# Designing an antibody Fv against a hotdog fold thioesterase

Our target was a hotdog fold thioesterase from Bacteroidota: MSSIWKNKFTKETFDSICKSTLAEHLEIELVEVGEDYLKLKMPINEKTKQPMGLLHGGASLALSESAGSIASAMCVDNPFNQQPVGVEINGNHLRSATSGYANSVTKPIKIGRTLHVWNTEIFDDEGRLLCTSRLTIMIVKN

We started from this Fv, its heavy (HC) and light (LC) chains each numbered sequentially: VH: QVQLQQPGAELVQPGTSVRLSCKASGYNLTRYDIHWVKQRPGQGLEWIGEIDPLNGNTNYNEKFKTKATLTVDKSSSTAYMQLSSLTSEDSAVYYCTREDSSDGSYLYWGQGTLVTVSA VL: DIQMTQSPASLSASVGETVTITCRASGNNDDDFAWYQQKQGKSPQLLVYNTDTLADGVPSRFSGSESGTQYSLKINSLQPEDFGSYYCQHDSDTSTTFGSGTKLELK

Here is the predicted structure of the unmutated complex.
């Protein structure tokens, strides 16, 4: 299996990109850059819960949006010249969670010249599916 | 490793049709666009068209719009190009290639199929 | 449609020389530009994309550049394996156009 990435990010690069952004605030962390997938995690805590103490569906989609945007940035030569911009995200929230981590796995559906489409599945620490989502990214040239 | 496999040669009669195959391996065919390129002996490269294997949408060079038909069989991971109403002008090597990035370049190429149209 | 004028059509050079191949595109735009090498009897191979970015494994003696509508491929200190044909490519949202080619031959 060949790599889909033009430039794989290290944890240091990921942390630098996320500094002073929503992803840092939600404590989203890089877990692994595989050959055709990206894994992140986000803690289930007071910042990511909804009023009933469950993982907020919007926080799950923020994790998915972050994962797909980073994946697209790794698929282009220069993300400052070829900027990934979110167009649409949808998701189905299939299971609640109250603690531990939301663990995302992001894989490409399409890596086109102007549009990337990413599938992200989010699992609890026991491997149970919490959310499935699709993100459409437009690559905007500057 | 990404590979695009094409048969080496096709000998065909004028006025008939031929369907050229391009079998993708080492990646998911639907993730990237497939392009087709013609090269006559001793000549340069000519873009024929492209297909999005995810949904079957095509875009053709106007010169080839009535000559070539691009299709995909997702289940066999194979792209096809049908050439119709063959003449000697269609004798050429035909390459399939994969659009490898958002920059429109072609990193992976098939080895090409030599089509010979003989009387 | 974008017209591509590639020059020269053929070029003779010795090992160790530096050569430059050019393509002129009609009109200006933000479209992608690439260079390919093709050896006799083989498929084209990507050398440069995005005007000046070397594909993986391409030696640093190759470089791409642009000035206005003119795009250049420069090969410093030619090696025996560099002889063959070279093609530029202009890619837009709706079409792709290749240059007519330059045959680089050993002098």
């Amino acid at each position: 299996m060949s790599s889909i990435w033009k430039n794989k990010f290290t944890k240091e690069t990921f942390d630098s990109i996320c500094k002073s952004t929503l992803a840092e605030h939600l404590e989203i962390e890089l877990v692994e850059v595989g050959e055709d997938y990206l894994k992140l995690k986000m803690p289930i805590n007071e910042k990511t819960k909804q009023p009933m103490g469950l993982l907020h569906g919007g926080a799950s989609l923020a994790l998915s949006e972050s994962a797909g945007s980073i994946a697209s940035a790794m698929c282009v030569d220069n993300p400052f010249n070829q900027q990934p911009v979110g167009v649409e995200i949808n998701g189905n929230h299939l299971r609640s969670a109250t603690s531990g981590y939301a663990n995302s796995v992001t894989k490409p559906i399409k890596i086109g010249r102007t549009l990337h489409v990413w599938n992200t599945e989010i699992f609890d620490d026991e491997g149970r599916l919490l959310c499935t989502s699709r993100l459409t990214i437009m690559i905007v040239k500057n | 490793q990404v590979q695009l496999q094409q048969p080496g040669a096709e000998l065909v009669q004028p006025g008939t049709s031929v369907r050229l195959s391009c079998k993708a391996s080492g990646y998911n065919l639907t993730r990237y666009d497939i392009h087709w390129v013609k090269q006559r002996p001793g000549q340069g490269l000519e873009w024929i068209g492209e297909i999005d294997p995810l949904n079957g949408n095509t875009n053709y060079n106007e010169k080839f719009k009535t000559k070539a038909t691009l299709t995909v069989d997702k289940s066999s991971s194979t792209a096809y190009m049908q050439l119709s109403s063959l003449t000697s002008e269609d004798s050429a090597v035909y390459y399939c290639t994969r659009e490898d990035s958002s920059d429109g370049s072609y990193l992976y190429w098939g080895q090409g199929t030599l089509v010979t149209v003989s009387a | 449609d974008i017209q591509m004028t590639q020059s020269p059509a053929s070029l003779s050079a010795s090992v160790g020389e530096t050569v430059t191949i050019t393509c002129r595109a009609s009109g200006n735009n933000d479209d992608d530009f690439a260079w390919y090498q093709q050896k006799q009897g083989k498929s084209p191979q990507l050398l440069v994309y995005n005007t000046d970015t070397l594909a993986d494994g391409v030696p640093s003696r190759f470089s791409g550049s642009e000035s206005g509508t003119q795009y250049s491929l420069k090969i410093n200190s030619l090696q025996p394996e560099d002889f063959g044909s070279y093609y530029c490519q202009h890619d837009s949202d709706t079409s792709t156009t290749f240059g007519s080619g330059t045959k680089l031959e050993l002098k």

Every structure and binding effect here came from computation, not laboratory measurement.

## The edges of the site

Our first trial was HC L54E, in CDR-H2, where leucine packed against target I109. Introducing it was predicted to lower binding. Glutamate hardly reached I109, probably a poor trade of hydrophobic contact for charge. The starting design remained the template, our best so far.

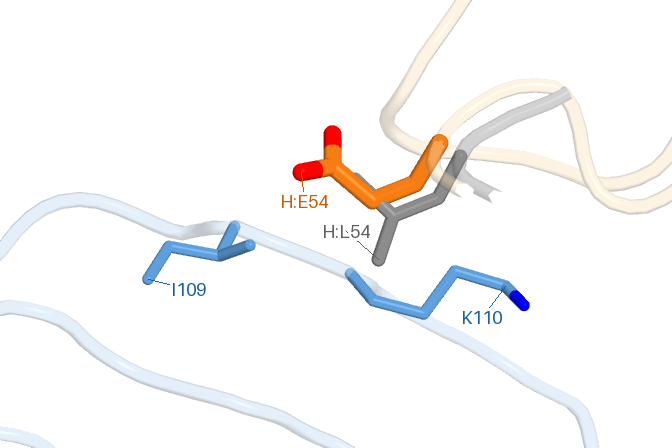
HC L54E beside target I109 and K110, with the old side chain gray, the new one orange and target residues blue. Here and below, any dashes link polar atoms that lie close in one sampled model; the text follows the consensus of the predictions, so the two can differ.

Next came LC N50L/D91S. N50 grazed target D77 and Q82, while D91 formed a salt bridge with target R113. In our computations, the pair strengthened binding and became the template. L50 remained peripheral, S91 hydrogen-bonded to R113 through its backbone, and HC S102 gained contacts with target H116, I139 and K141. CDR-H3 may have settled better, though neither mutation could be credited alone.

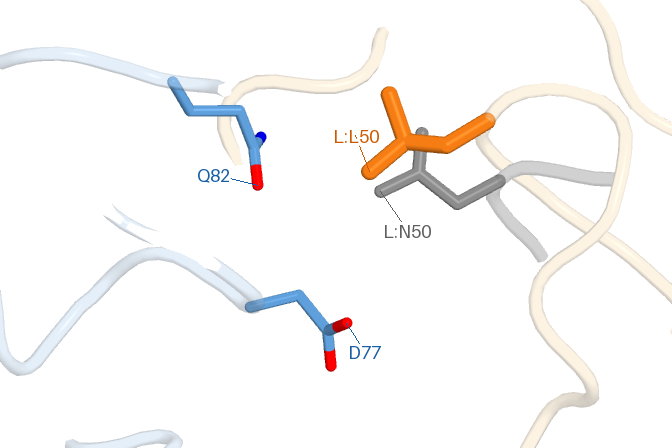
LC N50L beside target D77 and Q82.

Then we tried HC S101W/LC D32E. The serine brushed target K6; the aspartate bridged target R113 and K141. With both mutations in place, the modelled binder plausibly bound far worse. No reliable pose emerged, leaving crowding by tryptophan as only a guess.

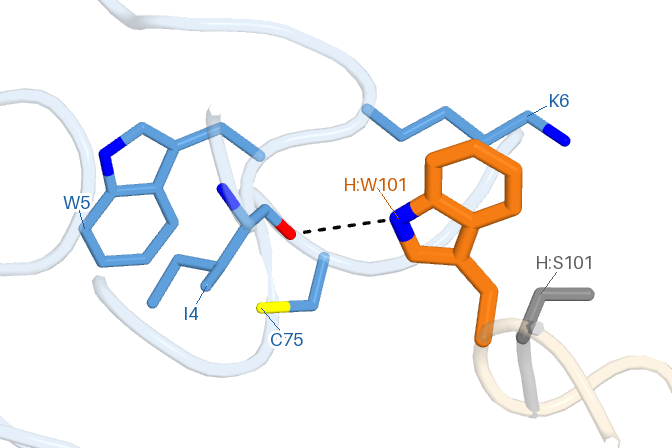
HC S101W near target I4, W5, K6 and C75.

HC G26I/D103Y changed a glycine whose backbone hydrogen-bonded to target S2 and an aspartate paired with target K6. Introducing them was predicted to lower binding sharply. The model could not place the binder confidently, and either bulky replacement might have been responsible.

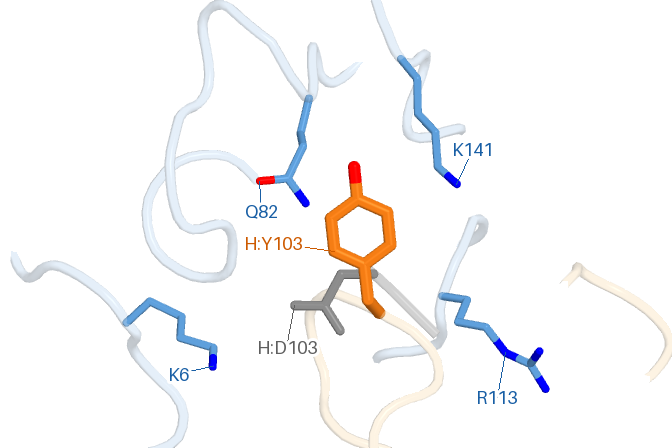
HC D103Y with target K6, Q82, R113 and K141.

## Along the target strand from P108 to I111

In HC D52Y/LC D31Y, the first aspartate had formed a salt bridge with target K110, and the second had skimmed target R113. Our calculations indicated much weaker binding. The pose was again uncertain, although giving up the K110 pairing could have contributed.

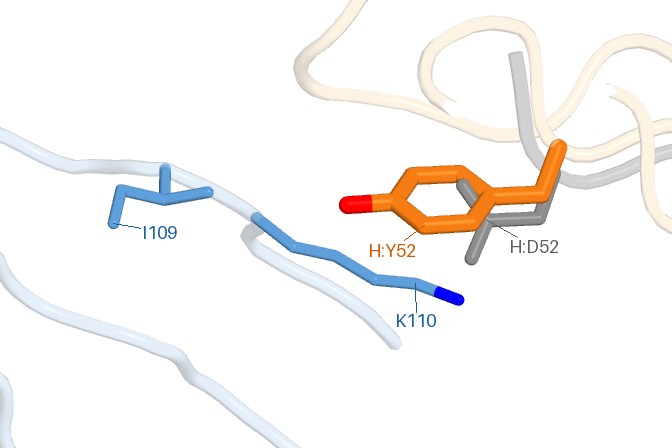
HC D52Y beside target I109 and K110.

HC D52W replaced that same partner of K110 on its own. With it in place, the binder was expected to bind worse. Tryptophan packed on target I109 and K110, but the salt bridge vanished, as did HC L54's packing on I109. Aromatic bulk apparently could not replace the charge pair.

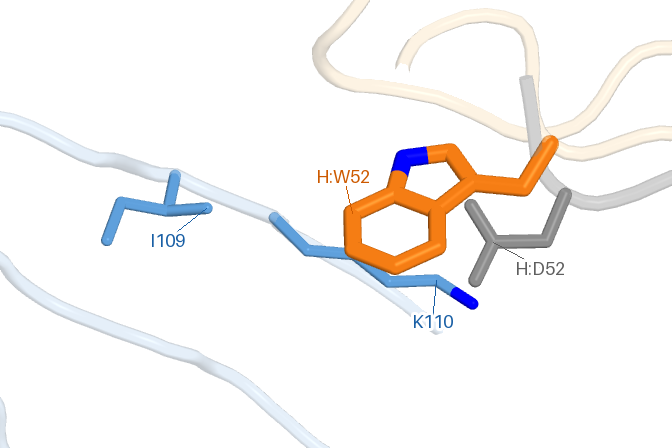
HC D52W beside target I109 and K110.

We turned to CDR-H1 with HC R31A. Arginine bridged target D36, packed on target P108 and hydrogen-bonded to its backbone, and shared a backbone hydrogen bond with target I111. Introducing alanine was predicted to lower binding drastically. No dependable pose remained; presumably a methyl group left too much space empty.

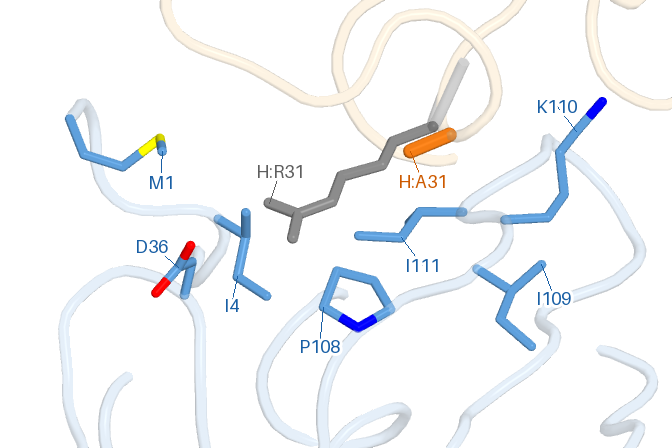
HC R31A among target I4, D36, P108 and I111.

HC R31K offered another positive side chain in place of the arginine contacting D36 and P108. In our computations, it weakened binding severely. The binder had no convincing placement, suggesting that charge alone was insufficient.

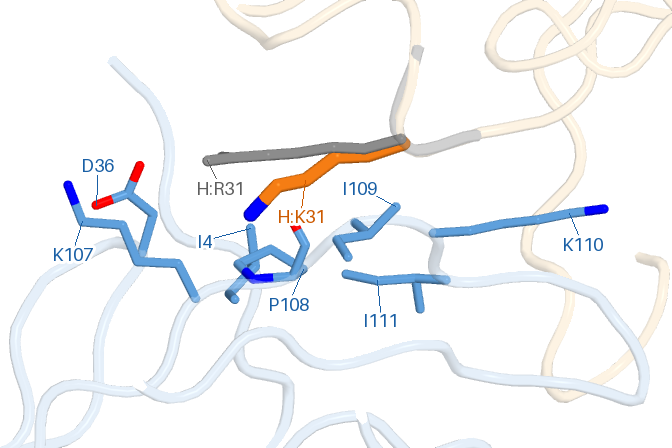
HC R31K, laid onto the earlier design's pose, near target I4, D36, P108 and I111.

HC R31W exchanged the same arginine for an uncharged aromatic. With it in place, the modelled binder plausibly bound better, and it became the template. Tryptophan packed on target I4, D36 and P108 and kept the I111 backbone bond. Arginine and tryptophan both carry broad, flat groups that alanine and lysine lack, so shape probably mattered more than charge.

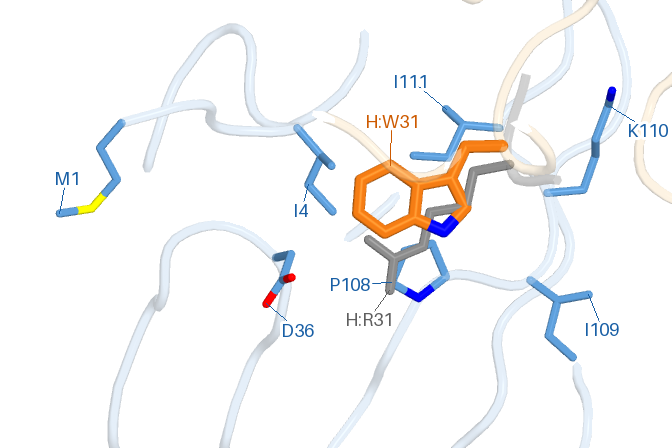
HC R31W among target I4, D36, P108 and I111.

Next door, HC Y32I replaced a tyrosine resting on target I111. Introducing it was predicted to lower binding greatly. Isoleucine still touched I111, but HC E99 lost its salt bridge to target R113, and HC S101 its hydrogen bond to target K6. Perhaps the tyrosine also supported CDR-H3.

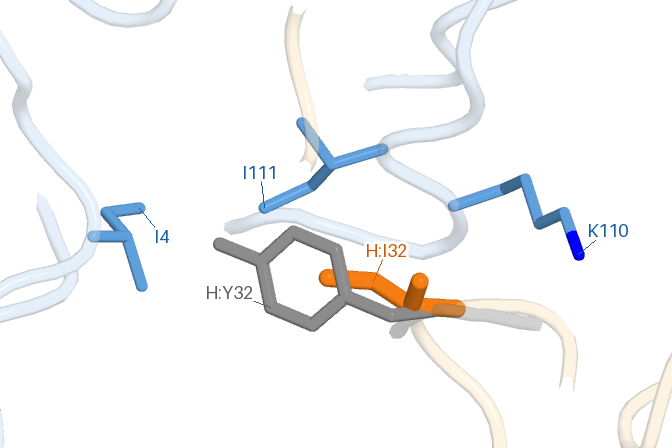
HC Y32I near target I4, K110 and I111.

## Around target R113 and D77

LC S92D, in CDR-L3, altered a serine that only grazed target R113. Our calculations left binding about unchanged, and we kept the template. Aspartate stayed just as marginal, so the nearby opposite charge apparently added little.

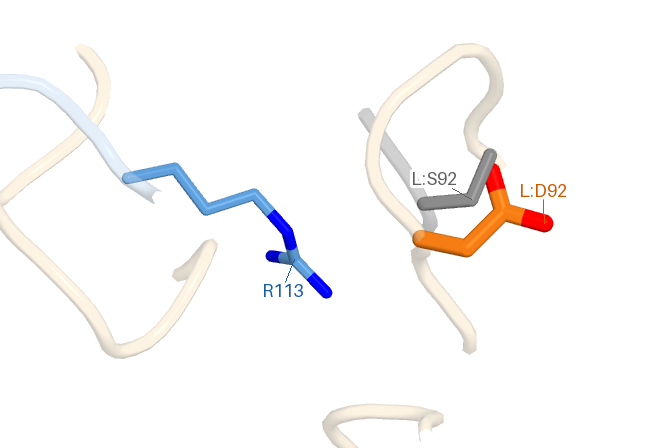
LC S92D beside target R113.

HC S102H changed a CDR-H3 serine that hydrogen-bonded to target Q82, R113 and H116 and packed on target I139. With histidine there, the binder was expected to bind worse. Only the H116 bond disappeared, suggesting that a small hydroxyl fitted this polar spot better than a ring.

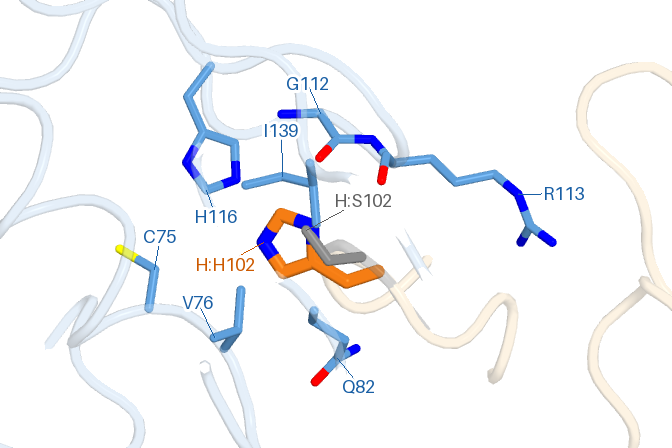
HC S102H among target Q82, R113, H116 and I139.

Then came HC G104D/LC D32P. Glycine brushed target R113, while aspartate bridged both R113 and target K141. Introducing the pair was predicted to lower binding. HC D104 gained a bridge to R113, but proline made neither of the old ones, and LC S91 lost its R113 bond. The gain seemingly fell short of the losses.

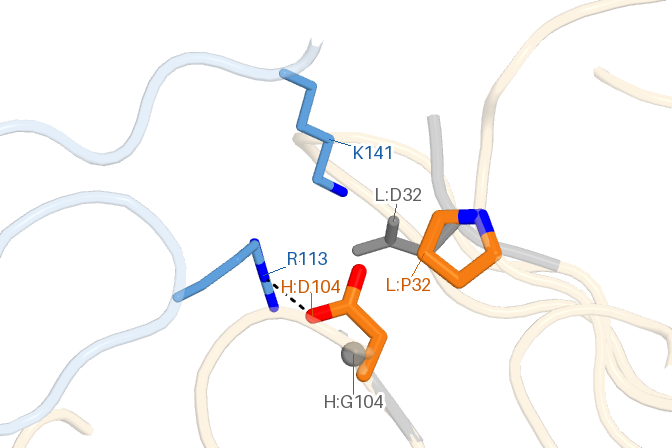
HC G104D and LC D32P beside target R113 and K141.

LC D30E/Y49G changed an aspartate without steady target contact and a framework tyrosine that packed on and hydrogen-bonded to target D77. In our computations, binding stayed about level, and the template stood. Glycine lost those contacts, glutamate scarcely reached target K141, and HC S102 gained packing on target K6 and V76. Losses and gains may have cancelled.

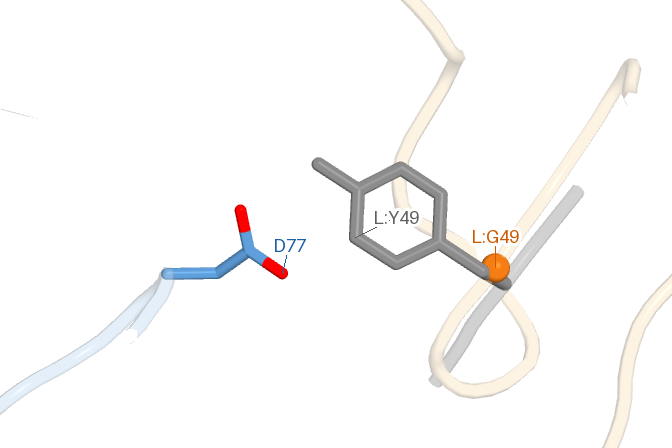
LC Y49G beside target D77.

HC Y32F/LC D32E altered the tyrosine on target I111 and the aspartate bridging target R113 and K141. With both in place, the modelled binder plausibly bound worse. Phenylalanine still packed on I111, while glutamate bridged only K141. The longer acid may have fitted poorly, though the missing tyrosine hydroxyl could also have mattered.

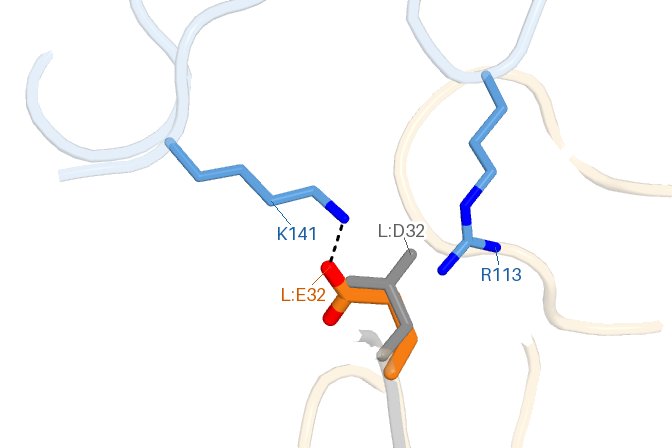
LC D32E beside target R113 and K141.

HC D103N neutralized the aspartate paired with target K6. Introducing it was predicted to raise binding, and we carried it forward. Asparagine hydrogen-bonded to target D77, while HC S101 shifted its contacts toward target I111 and G112. A compact amide probably suited the acidic neighbor better than another carboxylate.

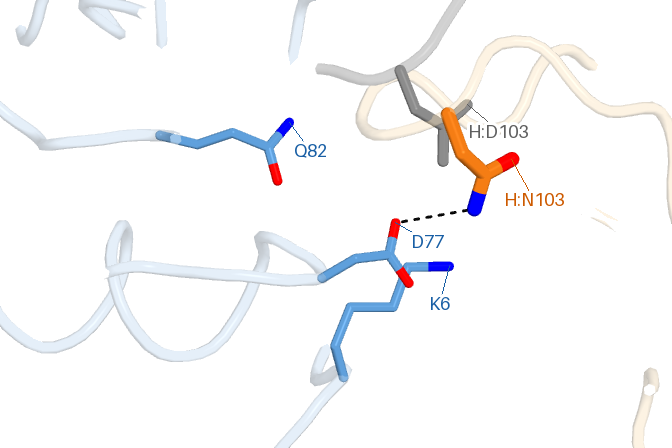
HC D103N with target K6, D77 and Q82.

## What this target wanted

The best design combined HC R31W/D103N with LC N50L/D91S. It had a confidently modelled interface and was predicted to bind far better than the start.

Its sequence was: VH: QVQLQQPGAELVQPGTSVRLSCKASGYNLTWYDIHWVKQRPGQGLEWIGEIDPLNGNTNYNEKFKTKATLTVDKSSSTAYMQLSSLTSEDSAVYYCTREDSSNGSYLYWGQGTLVTVSA VL: DIQMTQSPASLSASVGETVTITCRASGNNDDDFAWYQQKQGKSPQLLVYLTDTLADGVPSRFSGSESGTQYSLKINSLQPEDFGSYYCQHSSDTSTTFGSGTKLELK

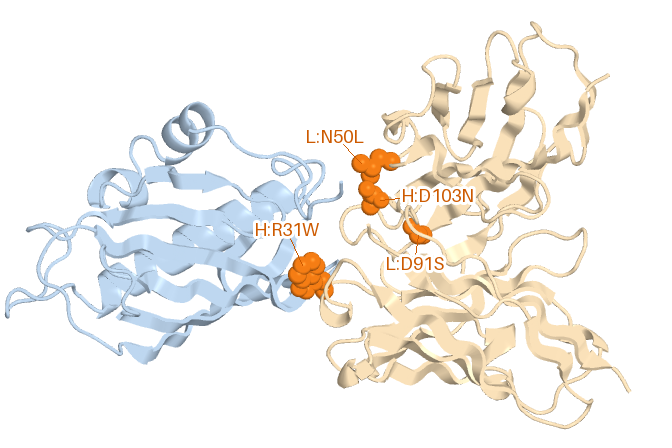
The final complex, with the target pale blue, the binder pale orange and side chains differing from the start as orange spheres.

So what did the predictions favor? Along the target strand, they favored a broad, flat side chain at HC 31, best tryptophan, against I4, D36 and P108, with tyrosine at HC 32 on I111 and leucine at HC 54 on I109.

The target's basic residues were met by acids: HC D33 and D52 at K110, HC D100 at K6, and HC E99, LC D32 and LC D93 at R113. Near target D77 and Q82, the predictions preferred compact, neutral polar side chains, namely HC S102 and N103.

They argued against alanine or lysine at HC 31, isoleucine at HC 32, aromatics at HC 52, glutamate at HC 54 and histidine at HC 102. Changes to LC D32 also fared poorly, though always alongside another mutation. And a salt bridge was no guarantee of better predicted binding: every improving trial gave one up.